The starting design was a nanobody set against the ethanolamine utilization protein EutQ, with its CDR3 loop lying across an aromatic patch and CDR1 and CDR2 alongside. All structures and binding effects described here were inferred by computation, and none was observed in an experiment.

Target: MTGVTVTKPSYSAAEDRDFGPAKIEHRTAGTALSKLGTYFMVFQEDFYSDPWQLQYEESIFVIKGQLRIREGDKVTVGDPGDLVVLPKGVIVEYGGDIGTEVVLSITPVNWRDEI

Starting nanobody: EVQLVESGGGLVQPGGSLRLSCAASGRTFLIQVMAWFRQAPGQEREFVAGIRWARGNTLYADSVRGRFTNSRDNSKNTLYLQMNSLRAEDTAVYYCAAFIGPVFTVQTPEESYDYWGQGTLVTVSS

Backbone model:
Amino acid sequence: MTGVTVTKPSYSAAEDRDFGPAKIEHRTAGTALSKLGTYFMVFQEDFYSDPWQLQYEESIFVIKGQLRIREGDKVTVGDPGDLVVLPKGVIVEYGGDIGTEVVLSITPVNWRDEI
Amino acid sequence: EVQLVESGGGLVQPGGSLRLSCAASGRTFLIQVMAWFRQAPGQEREFVAGIRWARGNTLYADSVRGRFTNSRDNSKNTLYLQMNSLRAEDTAVYYCAAFIGPVFTVQTPEESYDYWGQGTLVTVSS
């Protein structure tokens, strides 16, 4: 709970259960962080999520591949090294090429408790 | 916060039909998936059917495919489960559940769901 810690990739088969088209790991779960949540995501299929209105602020750093964030007819593209920023309240669909890897952070991570 | 209320359970003969409803209220704009689960006596709660709210796609458990139809009425924020050709093994408490958050597919593990109703009992017997 206290001090500086390191979390390692786990992407277990059990945790892979809920996203088929994408693998997502909450890499700060169980850490001392109470506001900032950081997730790693790998796109396994070429698709878009359903529209989602963000209840939090989000930043997405593209490690490899190509991220695509769709807002209606507008698509914002993230290439490796880019940081894509999503304000609270925007309605987006998440997409990316197969094999795209990103790290993303949200605040507050406990947003479900505050709505 | 989201509240879910199931209705429509009851006693029915084998081969009969029953329609369950789940009315959602509160911050319903957050709902991305709604699903039915059921729990028979002495068993773990199991996924029955789930629907992506925006797109209407439904995923069914193998045990109910072809007999149950999941549907929704967006204007009333209500999920329905039409159950046909009922069997004794369908006897269970049926629960409505809602997922809020980004959606890539219908989640089947119960741990994925954020809000739950209190359940409605369906008894199928002679």
């Amino acid at each position: 709970m206290t001090g500086v810690t390191v979390t390692k990739p786990s992407y277990s088969a059990a945790e892979d259960r809920d996203f088929g088209p994408a693998k997502i790991e909450h890499r700060t779960a169980g850490t001392a962080l109470s506001k900032l949540g950081t997730y790693f995501m790998v796109f396994q299929e070429d698709f878009y999520s359903d529209p989602w209105q963000l209840q939090y602020e989000e930043s997405i750093f593209v490690i490899k591949g190509q991220l695509r964030i769709r807002e209606g007819d507008k698509v914002t593209v993230g290439d490796p090294g880019d940081l894509v920023v999503l304000p609270k309240g925007v309605i987006v669909e998440y997409g990316g090429d197969i094999g795209t890897e990103v790290v993303l952070s949200i605040t507050p991570v406990n947003w479900r408790d505050e709505i | 916060e989201v509240q879910l209320v199931e209705s429509g359970g009851g006693l029915v003969q084998p081969g009969g039909s029953l329609r369950l409803s789940c009315a959602a209220s509160g911050r319903t704009f957050l709902i991305q998936v709604m699903a039915w689960f059921r729990q028979a006596p002495g068993q773990e709660r199991e996924f029955v059917a789930g629907i992506r709210w925006a797109r209407g796609n439904t995923l069914y458990a193998d045990s109910v495919r072809g007999r149950f139809t999941n549907s929704r009425d967006n204007s009333k924020n209500t999920l329905y489960l039409q159950m046909n050709s009922l069997r004794a093994e369908d006897t269970a408490v049926y629960y409505c559940a809602a997922f809020i958050g980004p959606v890539f597919t219908v989640q089947t593990p119960e741990e994925s769901y954020d809000y739950w109703g209190q359940g409605t009992l369906v008894t199928v017997s002679s």

Numbering runs sequentially along each chain, without an antibody scheme. In CDR3, binder P102 and F104 met the target's aromatic residues, and V103 formed a backbone hydrogen bond with target D50. In CDR2, binder R52 and R55 made salt bridges to the same aspartate, while CDR1 rested on target W52, Q55 and I115.

## Trial 1

Three CDR3 substitutions came first: F99->Q, G101->K and F104->M. The first two positions only grazed the target around R112, whereas F104 packed against target F19, P21 and Y94, among others. A large loss was predicted, with no reliable binding pose. Burying a lysine or losing the aromatic contact could each have contributed.

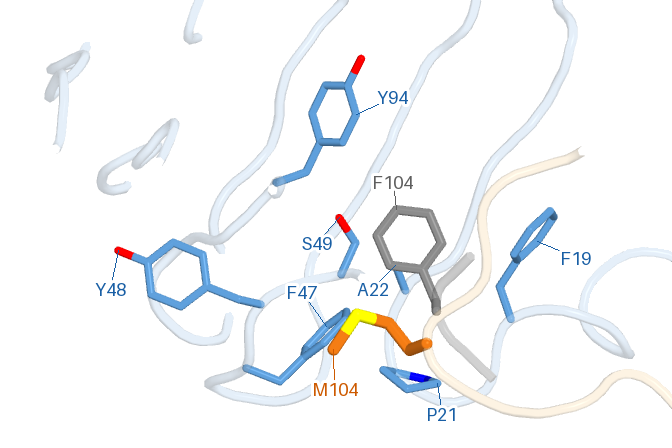
F104->M, overlaid on the earlier pose near target F19, P21 and Y94, with the old side chain gray, the new orange and target residues blue. These views use one predicted model apiece and draw its polar contacts as dashes; only those that persist from model to model count as bonds in the text.

## Trial 2

L30->F enlarged a CDR1 residue that touched target Q55 and I115. The result was a predicted loss. Phenylalanine kept the same partners, so the contacts offered no explanation.

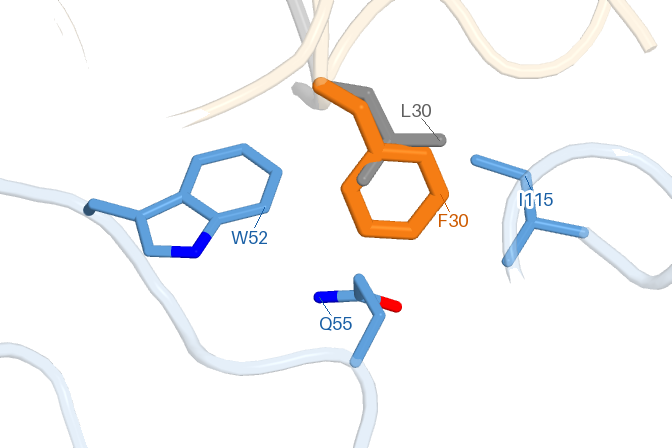
L30->F beside target W52, Q55 and I115.

## Trial 3

L30->I was combined with F99->R, F104->G and T105->R. Besides the contacts described above, this altered T105's packing on target F19 and P21. The set gave a predicted gain and became the best design so far.

The pose shifted. I30 packed on target W52 and Q55, R99 hydrogen-bonded to the backbone of target D18, and R105 formed a salt bridge with target E45. Binder R27 also gained hydrogen bonds. These polar contacts may have outweighed the lost phenylalanine packing, although no single substitution could be credited.

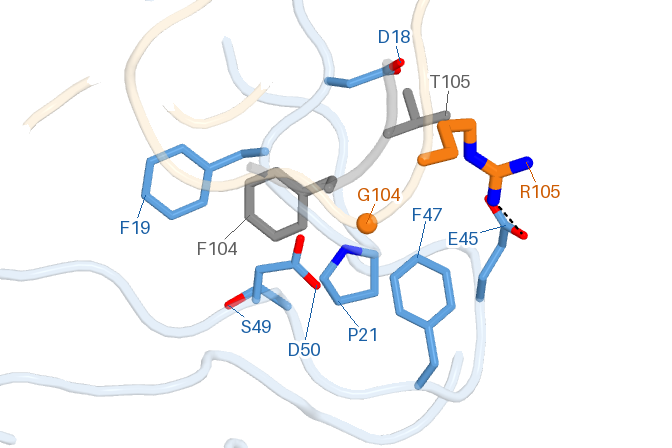
F104->G and T105->R near target F19, P21 and E45.

## Trial 4

R27->A, V103->S and G104->K followed. R27 bonded to target Q55, W111 and E114, V103 lay against target D50, and G104 made only glancing contact. Predicted binding fell sharply, and no dependable pose emerged. Alanine could not supply arginine's polar bonds, a plausible contribution.

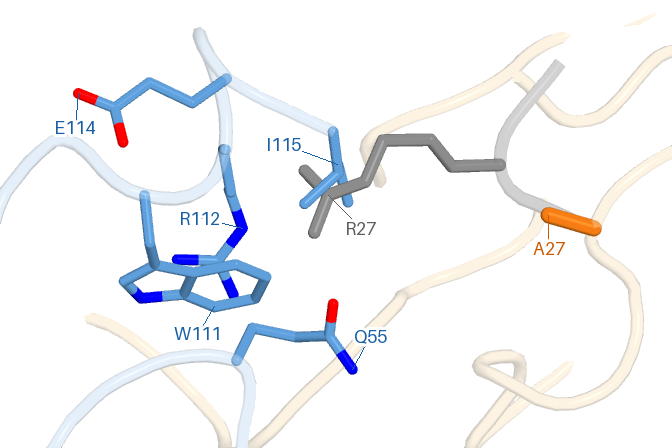
R27->A near target Q55, W111 and E114.

## Trial 5

I100->V shortened a CDR3 side chain that packed on target W111 and R112 while its backbone bonded to target R17. This brought a predicted gain and was carried forward. Valine kept those contacts, and binder E1 gained a backbone hydrogen bond to target R112. The smaller residue may have allowed a closer fit.

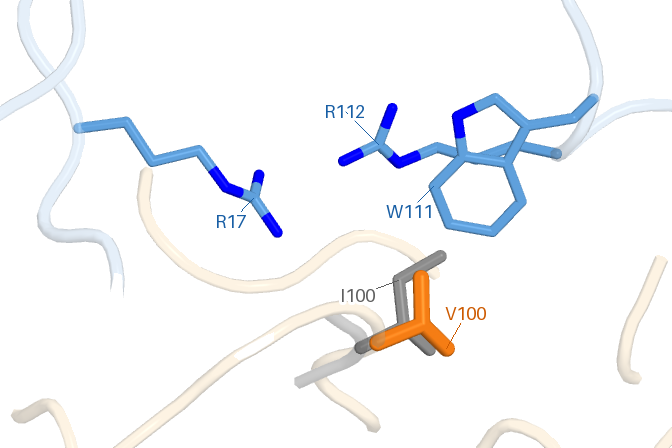
I100->V among target R17, W111 and R112.

## Trial 6

This trial joined I30->W, R99->N, P102->H and V103->K. In the target, I30 touched W52 and Q55, R99 engaged R17 and D18, P102 sat against F19, W52 and Y94, and V103 met D50. The predicted loss was large, leaving the pose unresolved. Larger, polar side chains at 102 and 103 may have suited the aromatic surface poorly.

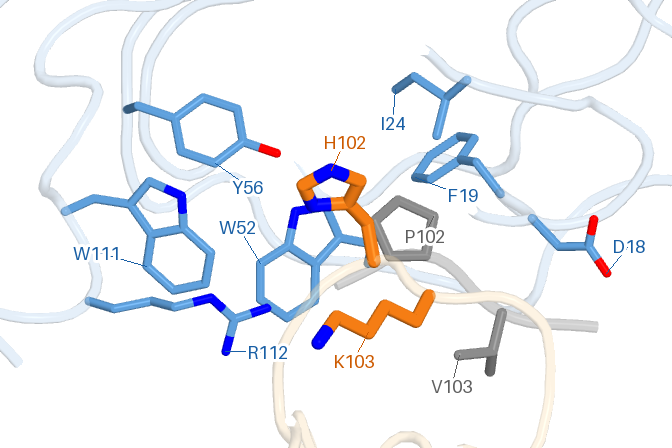
P102->H and V103->K near target F19, W52 and Y56.

## Trial 7

R52->H, R99->E, P102->L and R105->D replaced the proline on the aromatic patch and three arginines paired with target D50, D18 and E45, respectively. A large predicted loss followed, with no credible pose. The new carboxylates would probably have faced acidic partners, making repulsion a likely factor.

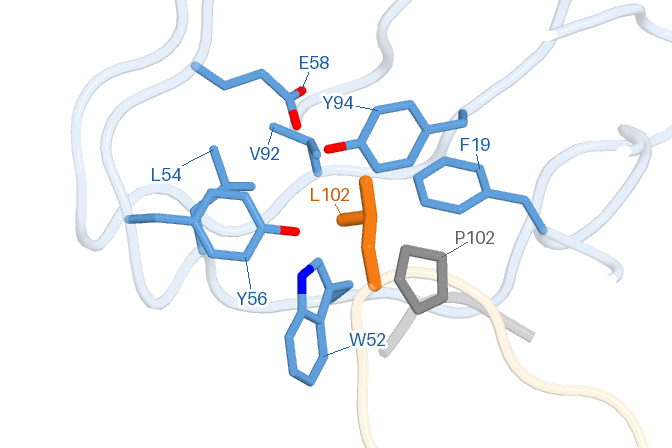
P102->L, overlaid on the earlier pose near target F19, W52 and Y94.

## Trial 8

G101->R added a long side chain where CDR3 brushed target W52 and W111. On its own, it produced a large predicted loss. The arginine reached target D16 in a salt bridge but also pressed against the like-charged target R112, and binder E1 lost contacts. Crowding and repulsion probably cost more than the bridge returned.

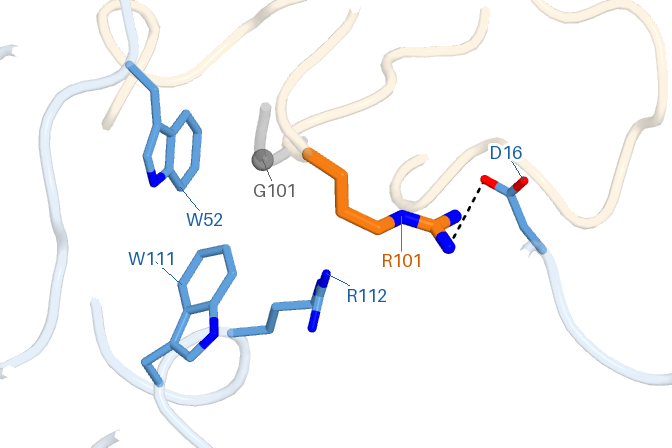
G101->R near target D16, W52, W111 and R112.

## Trial 9

R27->H, I30->L and G101->F altered the arginine paired with target E114, the isoleucine on target W52 and Q55, and the glycine beside target W111. The variant suffered a large predicted loss and found no convincing pose. This was consistent with limited room at 101, although the CDR1 changes could also have mattered.

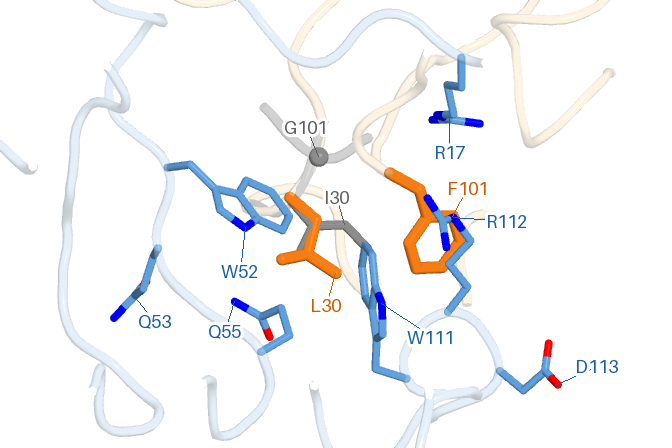
G101->F and I30->L, overlaid on the earlier pose near target W52, Q55 and W111.

## Trial 10

F29->L and I30->M in CDR1 accompanied V100->Y and V103->H in CDR3. F29 only skimmed target Q53 and Q55, while the others packed on target W52, W111 and D50, respectively. Again the predicted loss was large and the pose uncertain. Rings replacing two compact valines may have crowded the interface.

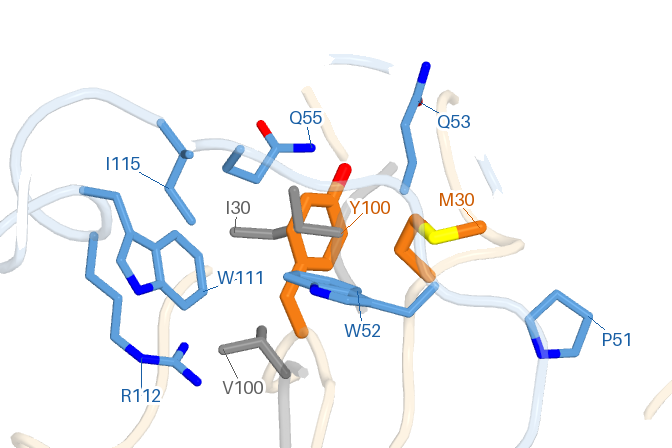
V100->Y and I30->M near target W52, Q55 and W111.

## Trial 11

Q32->P, R99->Y, V100->S and R105->K changed residues touching target W52, D18, W111 and E45, respectively. Together they caused a large predicted loss. P32 still met target W52, but the salt bridges from 99 and 105 disappeared. S100 bonded through its backbone without valine's packing. Weaker charge pairing and reduced packing were both plausible causes.

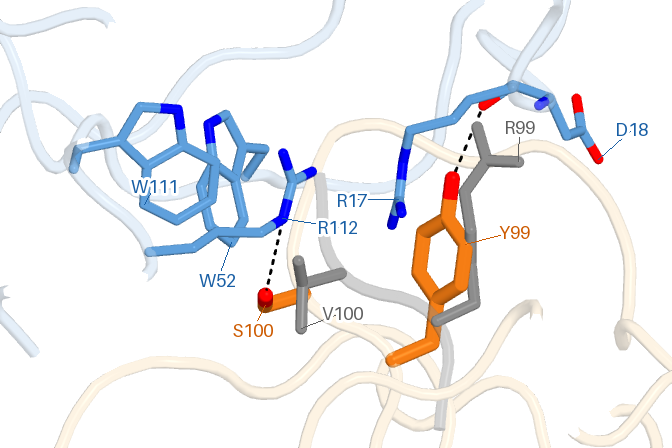
V100->S and R99->Y near target R17, D18 and W111.

## Trial 12

R27->H and F29->S were made with Y115->K in CDR3. R27 held target Q55 and E114, F29 made little contact, and Y115 bonded to the backbone of target R112. The computed outcome was a large loss. K115 moved to target I115, S29 remained peripheral, and H27 merely grazed target Q55. Losing the arginine's network probably contributed.

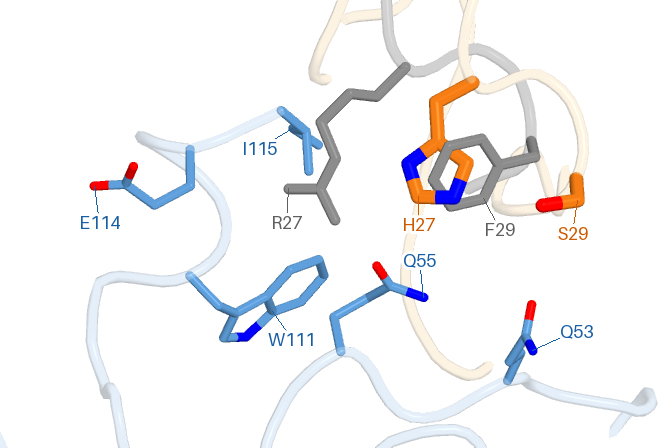
R27->H and F29->S near target Q53, Q55 and E114.

## Trial 13

R55->D, V100->T and S112->E came next. R55 paired with target D50, V100 packed on target W111 and R112, and S112 lightly touched target R17 and D18. A gain was predicted, making this the best design so far.

D55 made no lasting contact, but binder R52 retained its bridge to target D50. T100 hydrogen-bonded to target R112, while E112 packed on target R17 and D18 and bonded to the latter's backbone. Binder R105 also gained a salt bridge to target D18. Threonine's hydroxyl and glutamate's reach may both have helped, though neither was tested alone.

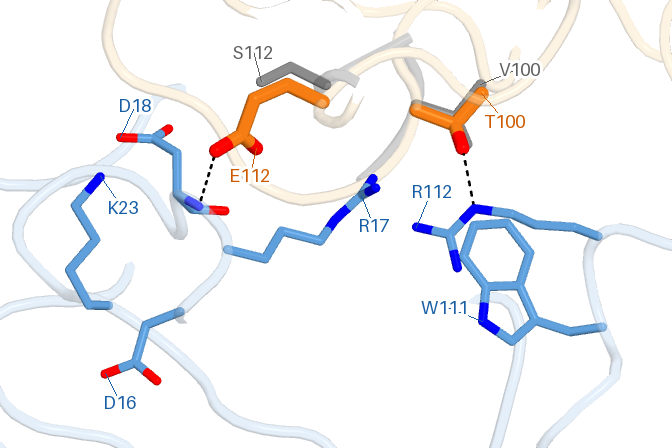
V100->T and S112->E near target R17, D18 and R112.

## Trial 14

I30->L, D55->N, V103->G and G104->I were combined. I30 touched target W52 and Q55, D55 had no steady partner, V103 lay on target D50, and G104 grazed target G20, F47 and D50. The prediction was a large loss. L30 and I104 added packing, but G103 kept only its backbone bond, and binder Q107 lost a hydrogen bond to target D18. Moving bulk from 103 to 104 may have unsettled the loop.

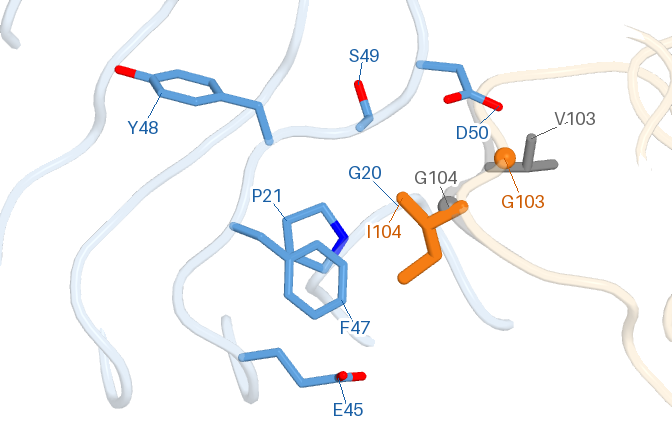
G104->I and V103->G near target G20, F47, S49 and D50.

## Trial 15

R27->Y replaced the arginine bonded to target Q55, W111 and E114. It led to a predicted loss. Tyrosine still engaged target Q55 and I115 but lost the E114 salt bridge and the W111 backbone bond, suggesting that arginine's charge and multiple hydrogen-bond donors mattered.

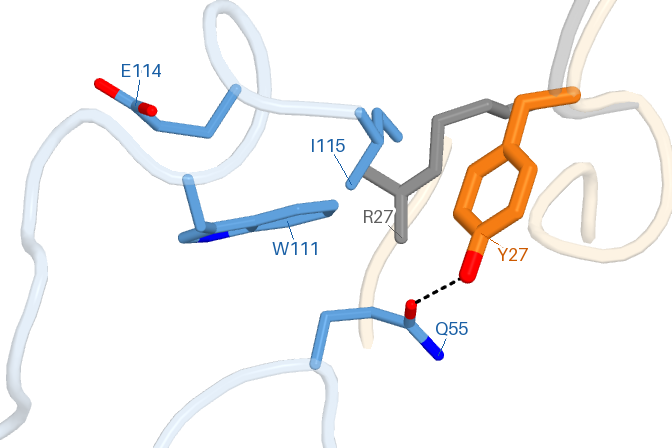
R27->Y near target Q55, W111, E114 and I115.

## Trial 16

E112->Y changed the CDR3 residue resting on target R17 and D18. Here too a loss was predicted. Tyrosine packed on both but lost the bond to the D18 backbone, and target D18 exchanged its salt bridge with binder R105 for one with R99. The ring may have disturbed this polar network.

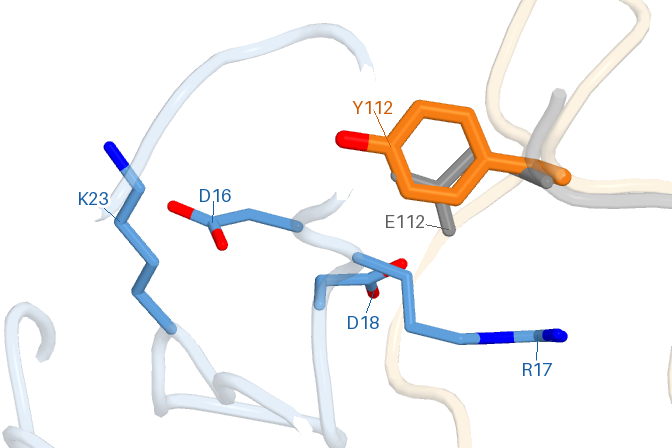
E112->Y near target R17 and D18.

## What the predictions favored

The overall best design came from trial 13. It had a confidently modelled interface and a large predicted gain over the start, and it carried L30->I, R55->D, F99->R, I100->T, F104->G, T105->R and S112->E.

Final nanobody: EVQLVESGGGLVQPGGSLRLSCAASGRTFIIQVMAWFRQAPGQEREFVAGIRWADGNTLYADSVRGRFTNSRDNSKNTLYLQMNSLRAEDTAVYYCAARTGPVGRVQTPEEEYDYWGQGTLVTVSS

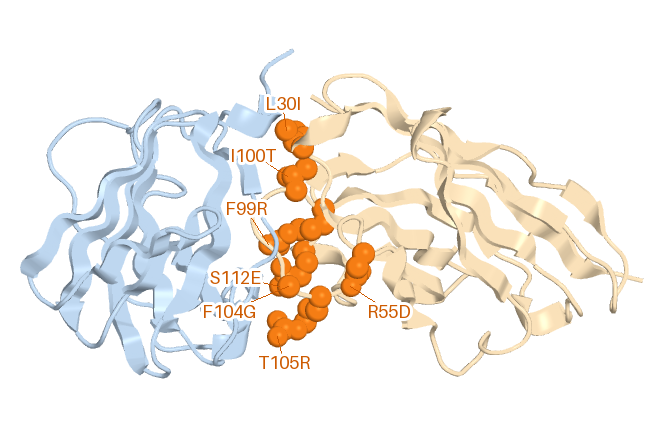
The whole final complex, with the target pale blue, the binder pale orange and side chains that differ from the start as orange spheres.

The predictions favored a compact binder core surrounded by polar contacts. P102 sat against target F19, W52 and Y94, V103 against target D50, and I30 against target W52 and Q55. Position 100 suited a small branched residue, valine or threonine, and the best design had glycine at 101 and 104. Around this core, binder R27 paired with target E114, R52 with D50, and R105 with D18 and E45, while binder R99 and E112 bonded to the backbone of target D18.

Single substitutions argued against arginine at 101, phenylalanine at 30, and tyrosine at 27 or 112. Combined substitutions suggested, less securely, avoiding bulk at 100 through 104 and acidic residues at 99 and 105. An added salt bridge or more packing did not by itself ensure a predicted gain.